Scientist: Which surface of the target does the binder cover?

Colleague: A largely helical face of the RNA polymerase sigma factor SigM from Peptostreptococcus, where hydrophobic side chains lie among charged ones. The structures and outcomes here all come from computation, so real binding may differ.

Scientist: The target sequence is MKKTDFEKIYSQYHKNLYIYALSLCGDPNLSETLVQNTFTKAYLSYKPGGSLKFWLSKVLKNEFLNHIRHEAKFVDDPQLVFDKLHSDDNPINILIEEENMREIAIAISLLPINQRSVIMYRIYMQLTDKEISQIIGTSEVNIRKIRSRARQNLKKILEERNIGDRYDRQKRK

The starting binder, a 71-residue minibinder with three helices, is SDEEARRLMRETLRLFKILINSKKNGMSEEEVEEIKAEIRRLLEILKSMEIDDSTIYFNVQSFIVLIEDFI

Predicted starting complex, target first:
């Protein structure tokens, strides 16, 4: 990758990738390490012609899985280690700088982990259902199912938290 | 411009919150679709905008994806 292209990509994606790493591991220091490793591999190895967002997301996921294999002494289920890392911290509150988006960020943080992960891929890495399915290792149909459930749960959470303005029919005239 | 993008996101979010509360507000199916149509129009404007600040650009792209997933 050329230096000028790398600098542009880094400034564009560093924050997104860091937020995604935090959603996986819940540890700012580990997240920074994973992100730096991912960009190092991008600089050395990324070949133009595919989705950069997908490539970065896949590499970061692999970096994370490699890391937690050292943490999961007798457990081969990365989801169990992921759940443990997330239990005490909610990094999603960092994700949305706009004050008016904060309630949505909180609602995302209340989703079950599989729904939350799919939503995070969609929002912060702007991946398609096909790309998410390839990263997670499931069908596109299943990803669409999980997204649909996540949408329903988010709507319910937002309604229960009393988020929204009263509709003003007179304003439409 | 960066300020115009923020304004459009605020207006879109206002409409989105109305949509979230559509049942509570007793909105008709036609009223819901009118709100969705306005949201889509605002999102198309946001997609077409030139945004110089990389942080604001990121926030706009994430916002578009979030809203489109719901409507």
């Amino acid at each position: 990758m050329k230096k000028t292209d790398f600098e542009k990509i880094y400034s564009q994606y560093h924050k997104n990738l860091y937020i995604y790493a935090l959603s996986l591991c819940g540890d700012p220091n580990l997240s920074e390490t994973l992100v730096q490793n991912t960009f190092t591999k991008a600089y050395l190895s990324y070949k133009p012609g595919g989705s950069l967002k997908f490539w970065l997301s896949k590499v970061l996921k692999n970096e994370f899985l490699n890391h937690i294999r050292h943490e999961a002494k007798f457990v081969d289920d990365p989801q169990l280690v992921f759940d443990k890392l997330h239990s005490d911290d909610n990094p999603i509150n960092i994700l949305i700088e706009e004050e008016n988006m904060r309630e949505i960020a909180i609602a995302i943080s209340l989703l079950p982990i599989n729904q939350r992960s799919v939503i995070m891929y969609r929002i912060y890495m702007q991946l398609t259902d096909k790309e998410i399915s390839q990263i997670i290792g499931t069908s596109e149909v299943n990803i669409r199912k999980i997204r649909s459930r996540a949408r329903q749960n988010l709507k319910k959470i937002l309604e229960e938290r009393n988020i929204g303005d009263r509709y003003d029919r007179q304003k439409r005239k | 411009s960066d300020e115009e993008a923020r304004r459009l996101m605020r207006e879109t979010l206002r409409l989105f919150k109305i949509l979230i509360n559509s049942k509570k507000n007793g909105m008709s199916e036609e009223e819901v679709e009118e709100i969705k149509a306005e949201i889509r129009r605002l999102l198309e404007i946001l997609k077409s905008m030139e945004i110089d600040d990389s942080t604001i650009y990121f926030n706009v792209q994430s916002f578009i994806v979030l809203i489109e997933d719901f409507i």

Each mutant is compared with the template, the best design so far. True or false: Arg10→Tyr/Glu31→Pro strengthens binding.

Colleague: False; predicted binding gets weaker. Binder Arg10 only grazes target Asn100, but Glu31, in helix 2, rests on target Tyr167 and forms a salt bridge with Arg169. The mutant has no reliable placement. Proline removes the charge and may distort the helix, though either replacement could be responsible.

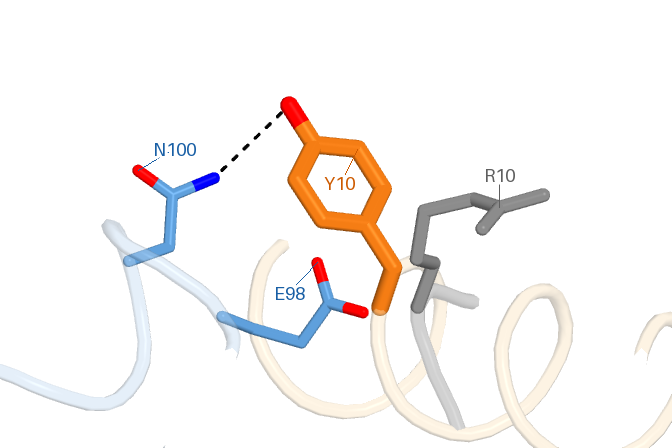
Arg10→Tyr near target Glu98 and Asn100, with the old side chain gray, the new one orange and target residues blue. These views use one predicted model apiece and draw its polar contacts as dashes; a bond that most other predictions lack is treated as absent in the text.

Scientist: What would you expect from Glu31→Phe/Thr55→Arg?

Colleague: Expect roughly unchanged binding. Phe31 loses glutamate's contacts, and Arg55, in helix 3, brings a positive charge near target Lys15. Neither looks helpful, so the salt bridge at 31 seems dispensable.

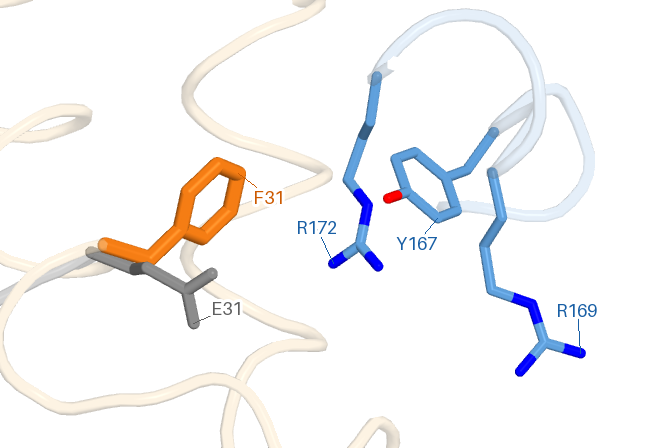
Glu31→Phe beside target Tyr167, Arg169 and Arg172.

Scientist: Does Ile20→Met/Asp69→Gln/Phe70→Asn improve binding, or is it a liability?

Colleague: It's a severe liability in the predictions, leaving no trustworthy pose. In the template, Ile20 of helix 1 lies against target Lys155, Leu158 and Glu159. At the end of helix 3, Asp69 pairs with target Arg122 and Arg147, while Phe70 covers Arg151, Leu154 and Lys155. Lost hydrophobic packing is a plausible cause, but the replacements can't be separated.

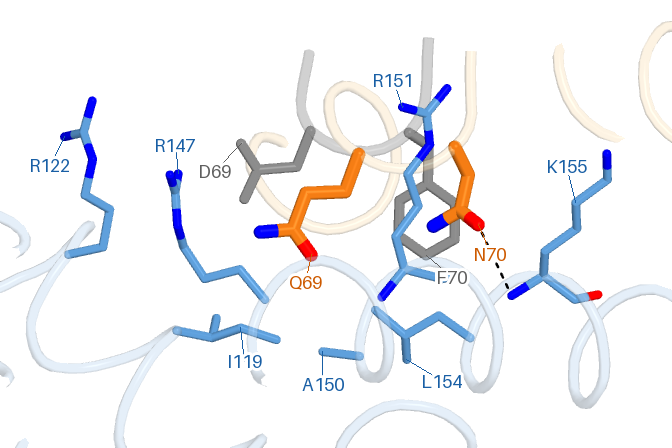
Asp69→Gln/Phe70→Asn among target Arg122, Arg147, Arg151 and Leu154.

Scientist: How does Val65→Ala fare against the template?

Colleague: It's predicted to fare better, and becomes the template. Valine, in helix 3, touches target Arg122 and Ile123. Alanine keeps only Ile123, while neighboring binder Leu66 gains target Met101. Alanine favors helices and may let this one settle more comfortably.

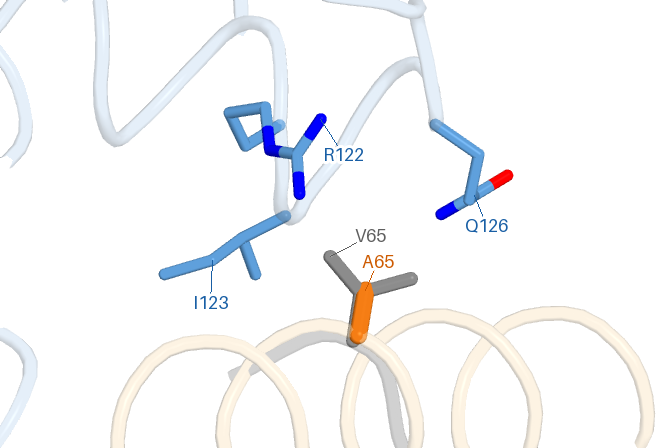
Val65→Ala beside target Arg122 and Ile123.

Scientist: True or false: Leu13→Tyr/Asp69→Gln strengthens binding.

Colleague: True, predicted binding improves, and both carry forward. Leu13, in helix 1, touches target Asn100; tyrosine also reaches Ile104 and hydrogen-bonds to Glu103. Gln69 trades aspartate's salt bridges for a hydrogen bond to target Arg147 and packing against Ile119 and Arg151. The credit can't be divided, but glutamine alone seems unlikely to explain the earlier collapse.

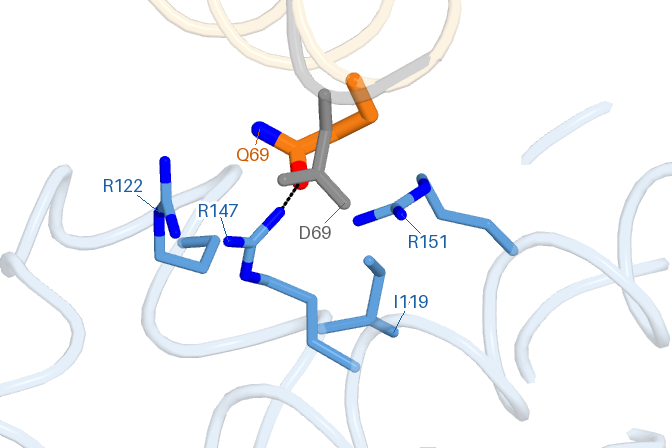
Asp69→Gln among target Ile119, Arg122, Arg147 and Arg151.

Scientist: What would you expect from Asn25→His/Met27→Gln?

Colleague: Expect about the same binding. At the end of helix 1, His25 swaps asparagine's contact with target Tyr167 for Asp165 and Arg166. Gln27, in the following loop, rests on Tyr167 as methionine does. Binder Lys17 loses its salt bridge to Asp165, perhaps offsetting any gain.

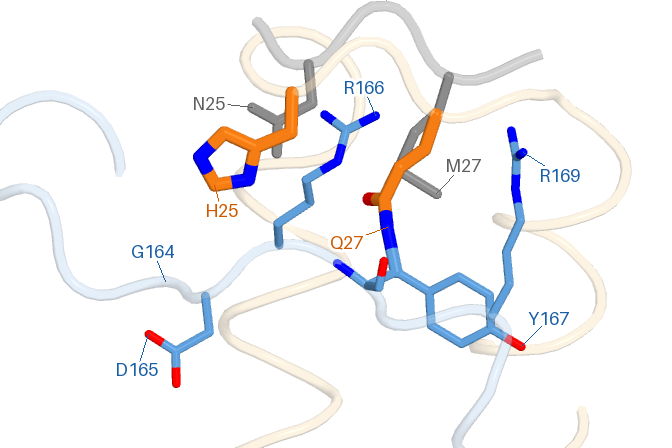
Asn25→His/Met27→Gln near target Asp165, Arg166 and Tyr167.

Scientist: Is Ser62→Arg/Phe70→Trp an improvement or a liability?

Colleague: A major predicted liability, with no dependable pose. Ser62, midway along helix 3, sits against target Tyr124, and Phe70 against Arg151 and Leu154. Both replacements add bulk, so crowding is a reasonable guess.

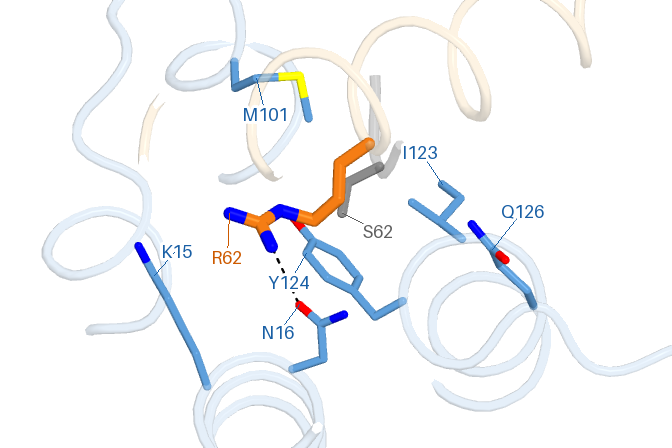
Ser62→Arg near target Lys15, Asn16, Met101 and Tyr124.

Scientist: How does Met9→Gly compare with the template?

Colleague: It fares about equally in the predictions. Met9, in helix 1, merely brushes target Glu98 and Asn100, and glycine brushes Leu95. The binder shifts, gaining contacts with target Ile94 and Ile96 while losing some with Asp165 and Tyr167, apparently an even trade.

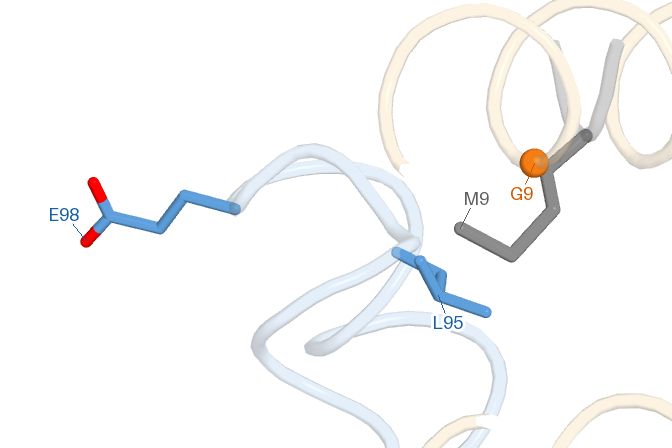
Met9→Gly near target Leu95 and Glu98.

Scientist: True or false: Lys17→Arg/Phe70→Leu strengthens binding.

Colleague: False; computed binding weakens. Lys17, in helix 1, lies along target Ile163 and Gly164 and pairs with Asp165. Arginine keeps only Gly164, despite carrying the same charge. Leu70 still meets target Arg151 and Leu154 and adds a backbone hydrogen bond to Lys155, but may cover them less well than a ring.

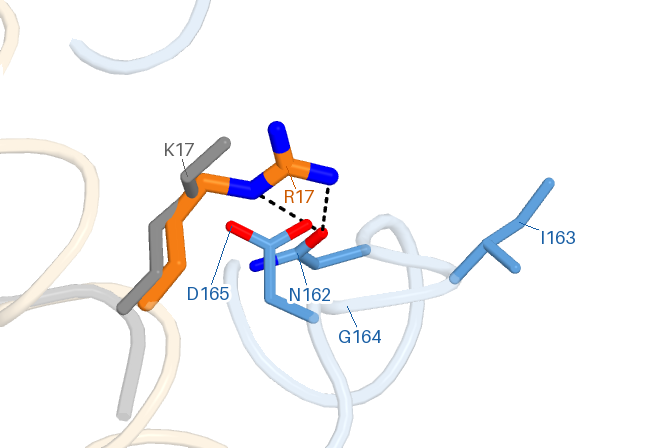
Lys17→Arg beside target Ile163, Gly164 and Asp165.

Scientist: What would you expect from Ile20→Lys/Phe70→Gln?

Colleague: Expect much weaker binding, and no convincing placement. Ile20 and Phe70 cover neighboring patches on one target helix, around Leu158 and Leu154. Polar replacements probably suit these poorly, and Lys20 would bring like charge toward target Lys155.

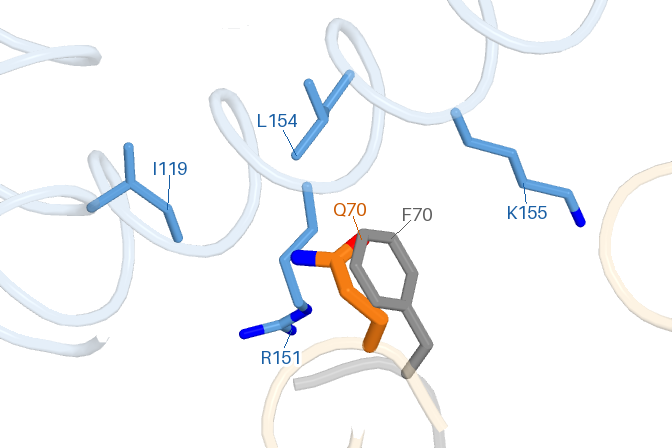
Phe70→Gln near target Arg151, Leu154 and Lys155, with the mutant laid onto the template's pose.

Scientist: Does Glu34→Ala/Gln69→Val help binding or hurt it?

Colleague: It's predicted to hurt badly. Position 34, in helix 2, has no lasting target contact either way. Val69 keeps target Ile119 but loses the hydrogen bonds to Arg147 and Arg151, and the binder shifts. That points to valine, which offers arginines no polar partner, though it isn't isolated.

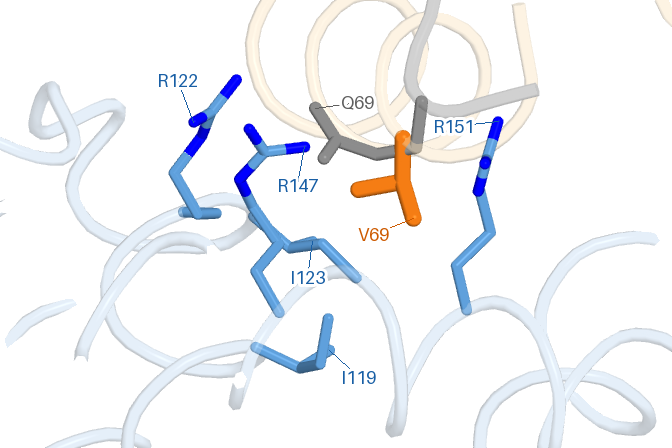
Gln69→Val among target Ile119, Arg147 and Arg151.

Scientist: How does Asn25→Phe fare?

Colleague: It fares worse, as modelled. Phenylalanine keeps asparagine's contact with target Tyr167 and adds Arg166, while binder Thr55 gains a hydrogen bond to target Lys15. The contacts don't explain the decline.

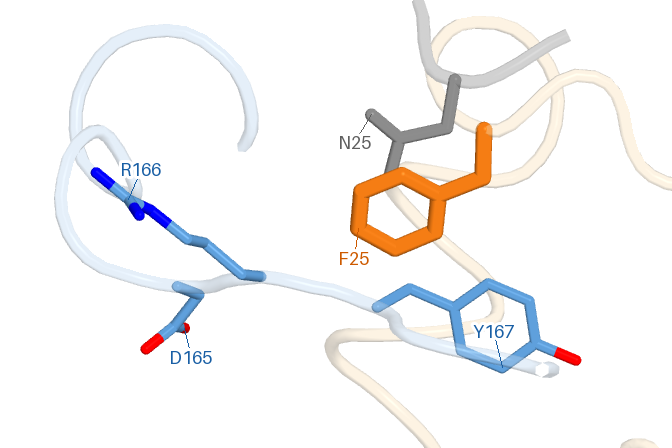
Asn25→Phe beside target Arg166 and Tyr167.

Scientist: True or false: Tyr13→Asn/Lys17→His strengthens binding.

Colleague: False; binding is predicted to weaken. Asn13 hydrogen-bonds to target Asn100 but no longer reaches Glu103 or Ile104. His17 keeps target Ile163 and Gly164 without the Asp165 salt bridge. Several binder residues also leave target Tyr167, suggesting a looser grip along helix 1.

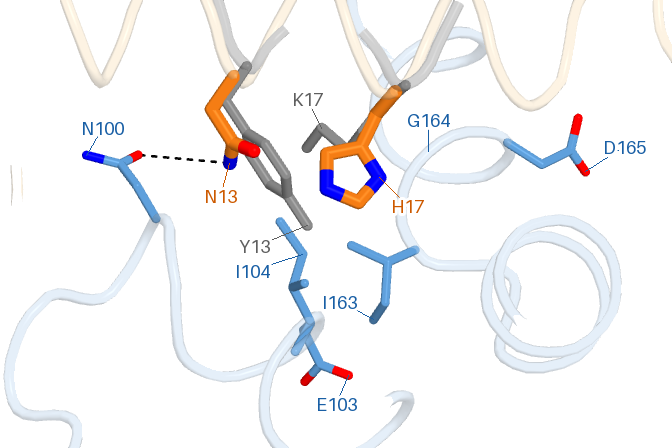
Tyr13→Asn/Lys17→His near target Asn100, Glu103, Ile104 and Asp165.

Scientist: What would you expect from Tyr13→Phe/Leu66→Phe?

Colleague: Expect stronger binding, probably, so this becomes the template. Phe13 packs against target Asn100, Glu103 and Ile104 without tyrosine's hydrogen bond. Phe66 keeps leucine's contacts with target Ile104 and Ile123 but gives up Met101. Binder Phe63 also reaches Ile104, so an aromatic cluster around that hydrophobic residue may explain the pair's gain.

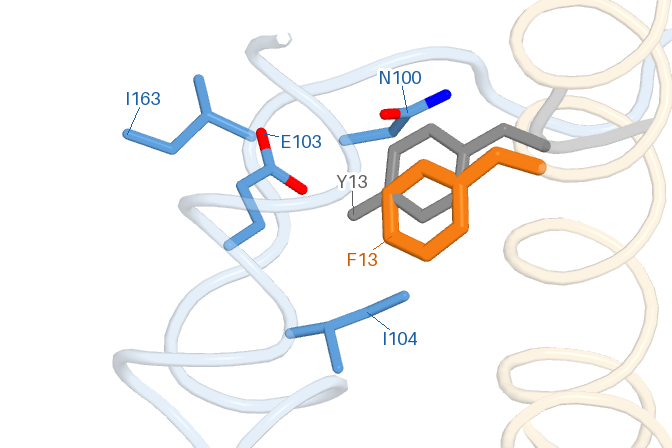
Tyr13→Phe beside target Asn100, Glu103 and Ile104.

Scientist: Does Arg10→Asn/Glu31→Asp/Ala65→Glu improve binding, or is it a liability?

Colleague: Neither; it's predicted to be neutral. Asn10 hydrogen-bonds to target Asn100, which arginine only skims. Glu65 retains target Ile123 and adds a salt bridge to Arg122. The shorter Asp31 loses target Tyr167, Arg169 and Arg172, so gains and losses may cancel.

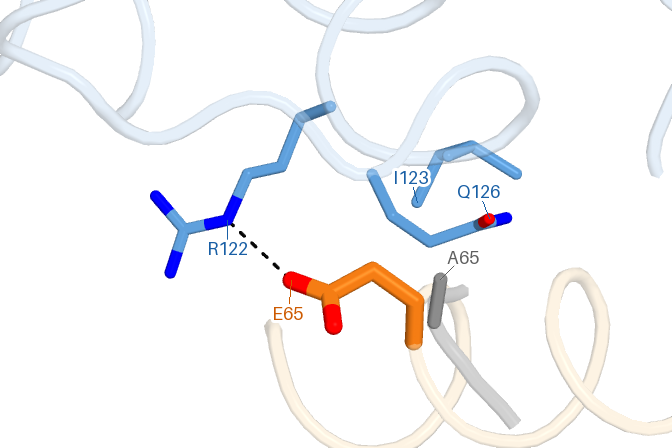
Ala65→Glu beside target Arg122 and Ile123.

Scientist: How does Ser54→Gln/Phe58→Ser/Asn59→Asp fare?

Colleague: It's computed to fare better, and all three helix 3 replacements join the template. Gln54 rests on target Ser11, which serine hardly reaches. Phe58 lies against target Lys15, Asn16, Ile19 and Tyr124; Ser58 instead hydrogen-bonds to Asn16 and the backbone of Gln12. Asp59 keeps target Met101 and adds a salt bridge to Lys15, while binder Ser62 gains a hydrogen bond to Asn16. Together, these polar partners seem to suit this polar target helix.

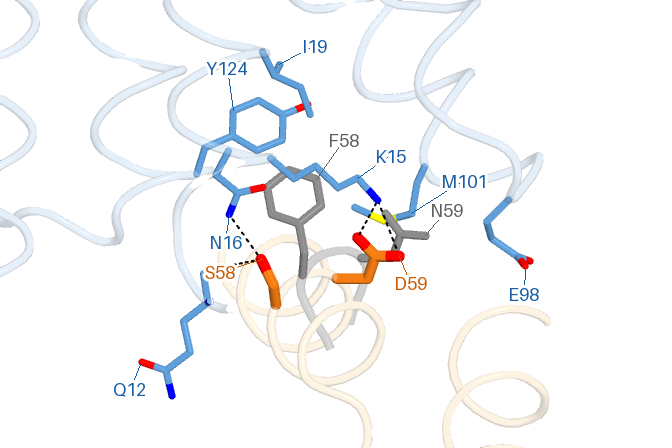
Phe58→Ser/Asn59→Asp near target Gln12, Lys15, Asn16 and Met101.

Scientist: True or false: Phe13→Tyr/Ser62→Val strengthens binding.

Colleague: False; predicted binding is essentially unchanged. Tyr13 keeps the ring's packing and restores the hydrogen bond to target Glu103. Val62 keeps target Tyr124 and exchanges the Asn16 hydrogen bond for contact with Met101. The ring at 13 seems to matter more than its hydroxyl.

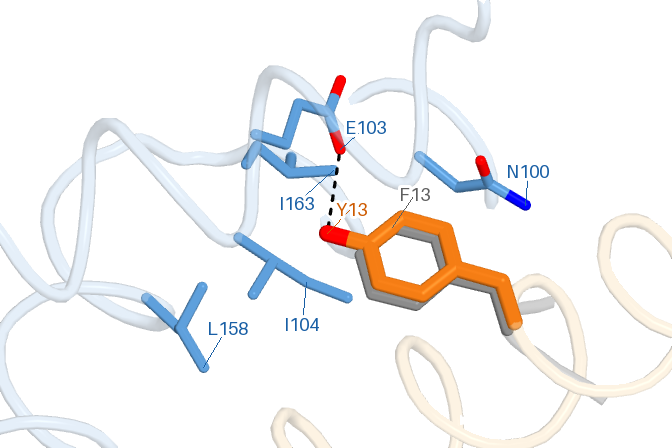
Phe13→Tyr beside target Asn100, Glu103 and Ile104.

Scientist: What would you expect from Asn25→Leu/Ser62→Val/Gln69→Glu?

Colleague: Expect little change in binding, so the template stays. Leu25 loses target Tyr167, and Val62 makes the same exchange as before. Glu69 replaces glutamine's hydrogen bond with salt bridges to target Arg122, Arg147 and Arg151. The charges match, but the cost of shedding water or losses elsewhere may absorb the benefit.

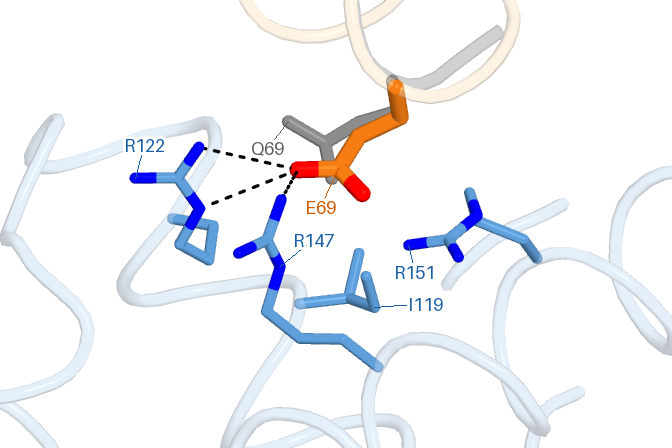
Gln69→Glu among target Arg122, Arg147 and Arg151.

Scientist: Which design comes out best overall?

Colleague: The one carrying Leu13→Phe/Ser54→Gln/Phe58→Ser/Asn59→Asp/Val65→Ala/Leu66→Phe/Asp69→Gln. It has a confidently modelled interface and is predicted to bind far better than the start.

Its sequence is SDEEARRLMRETFRLFKILINSKKNGMSEEEVEEIKAEIRRLLEILKSMEIDDQTIYSDVQSFIAFIEQFI

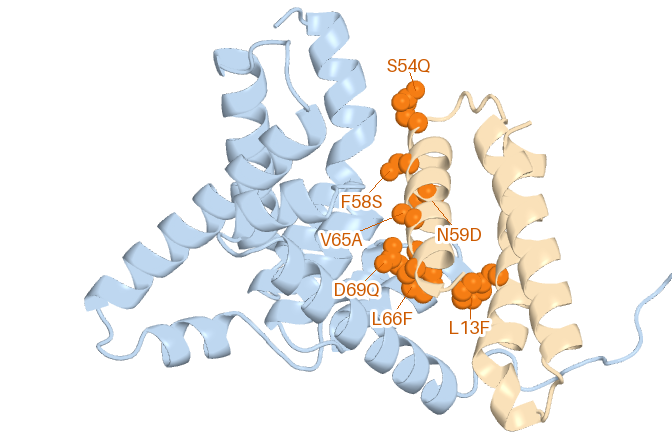
The final complex, with the target pale blue, the binder pale orange and side chains that differ from the start as orange spheres.

Scientist: So what does this target want from a binder?

Colleague: The predictions favor a hydrophobic center on binder helices 1 and 3: aromatic rings at 13, 63 and 66 around target Ile104, alanine over valine at 65 against Ile123, and Ile20 and Phe70 against the helix bearing Leu154 and Leu158. Every mutant replacing Phe70 does worse, though always with other replacements present.

Around that center, they favor glutamine or glutamate at binder position 69 facing the target's arginines, Lys17 along the target's Ile163 loop, and polar Gln54, Ser58 and Asp59 against the target helix bearing Lys15 and Asn16. Serine or valine suits 62. They count against phenylalanine at 25 and, less certainly because these come in combinations, against polar residues at 20 or 70, asparagine at 13, proline at 31, arginine at 62 and valine at 69.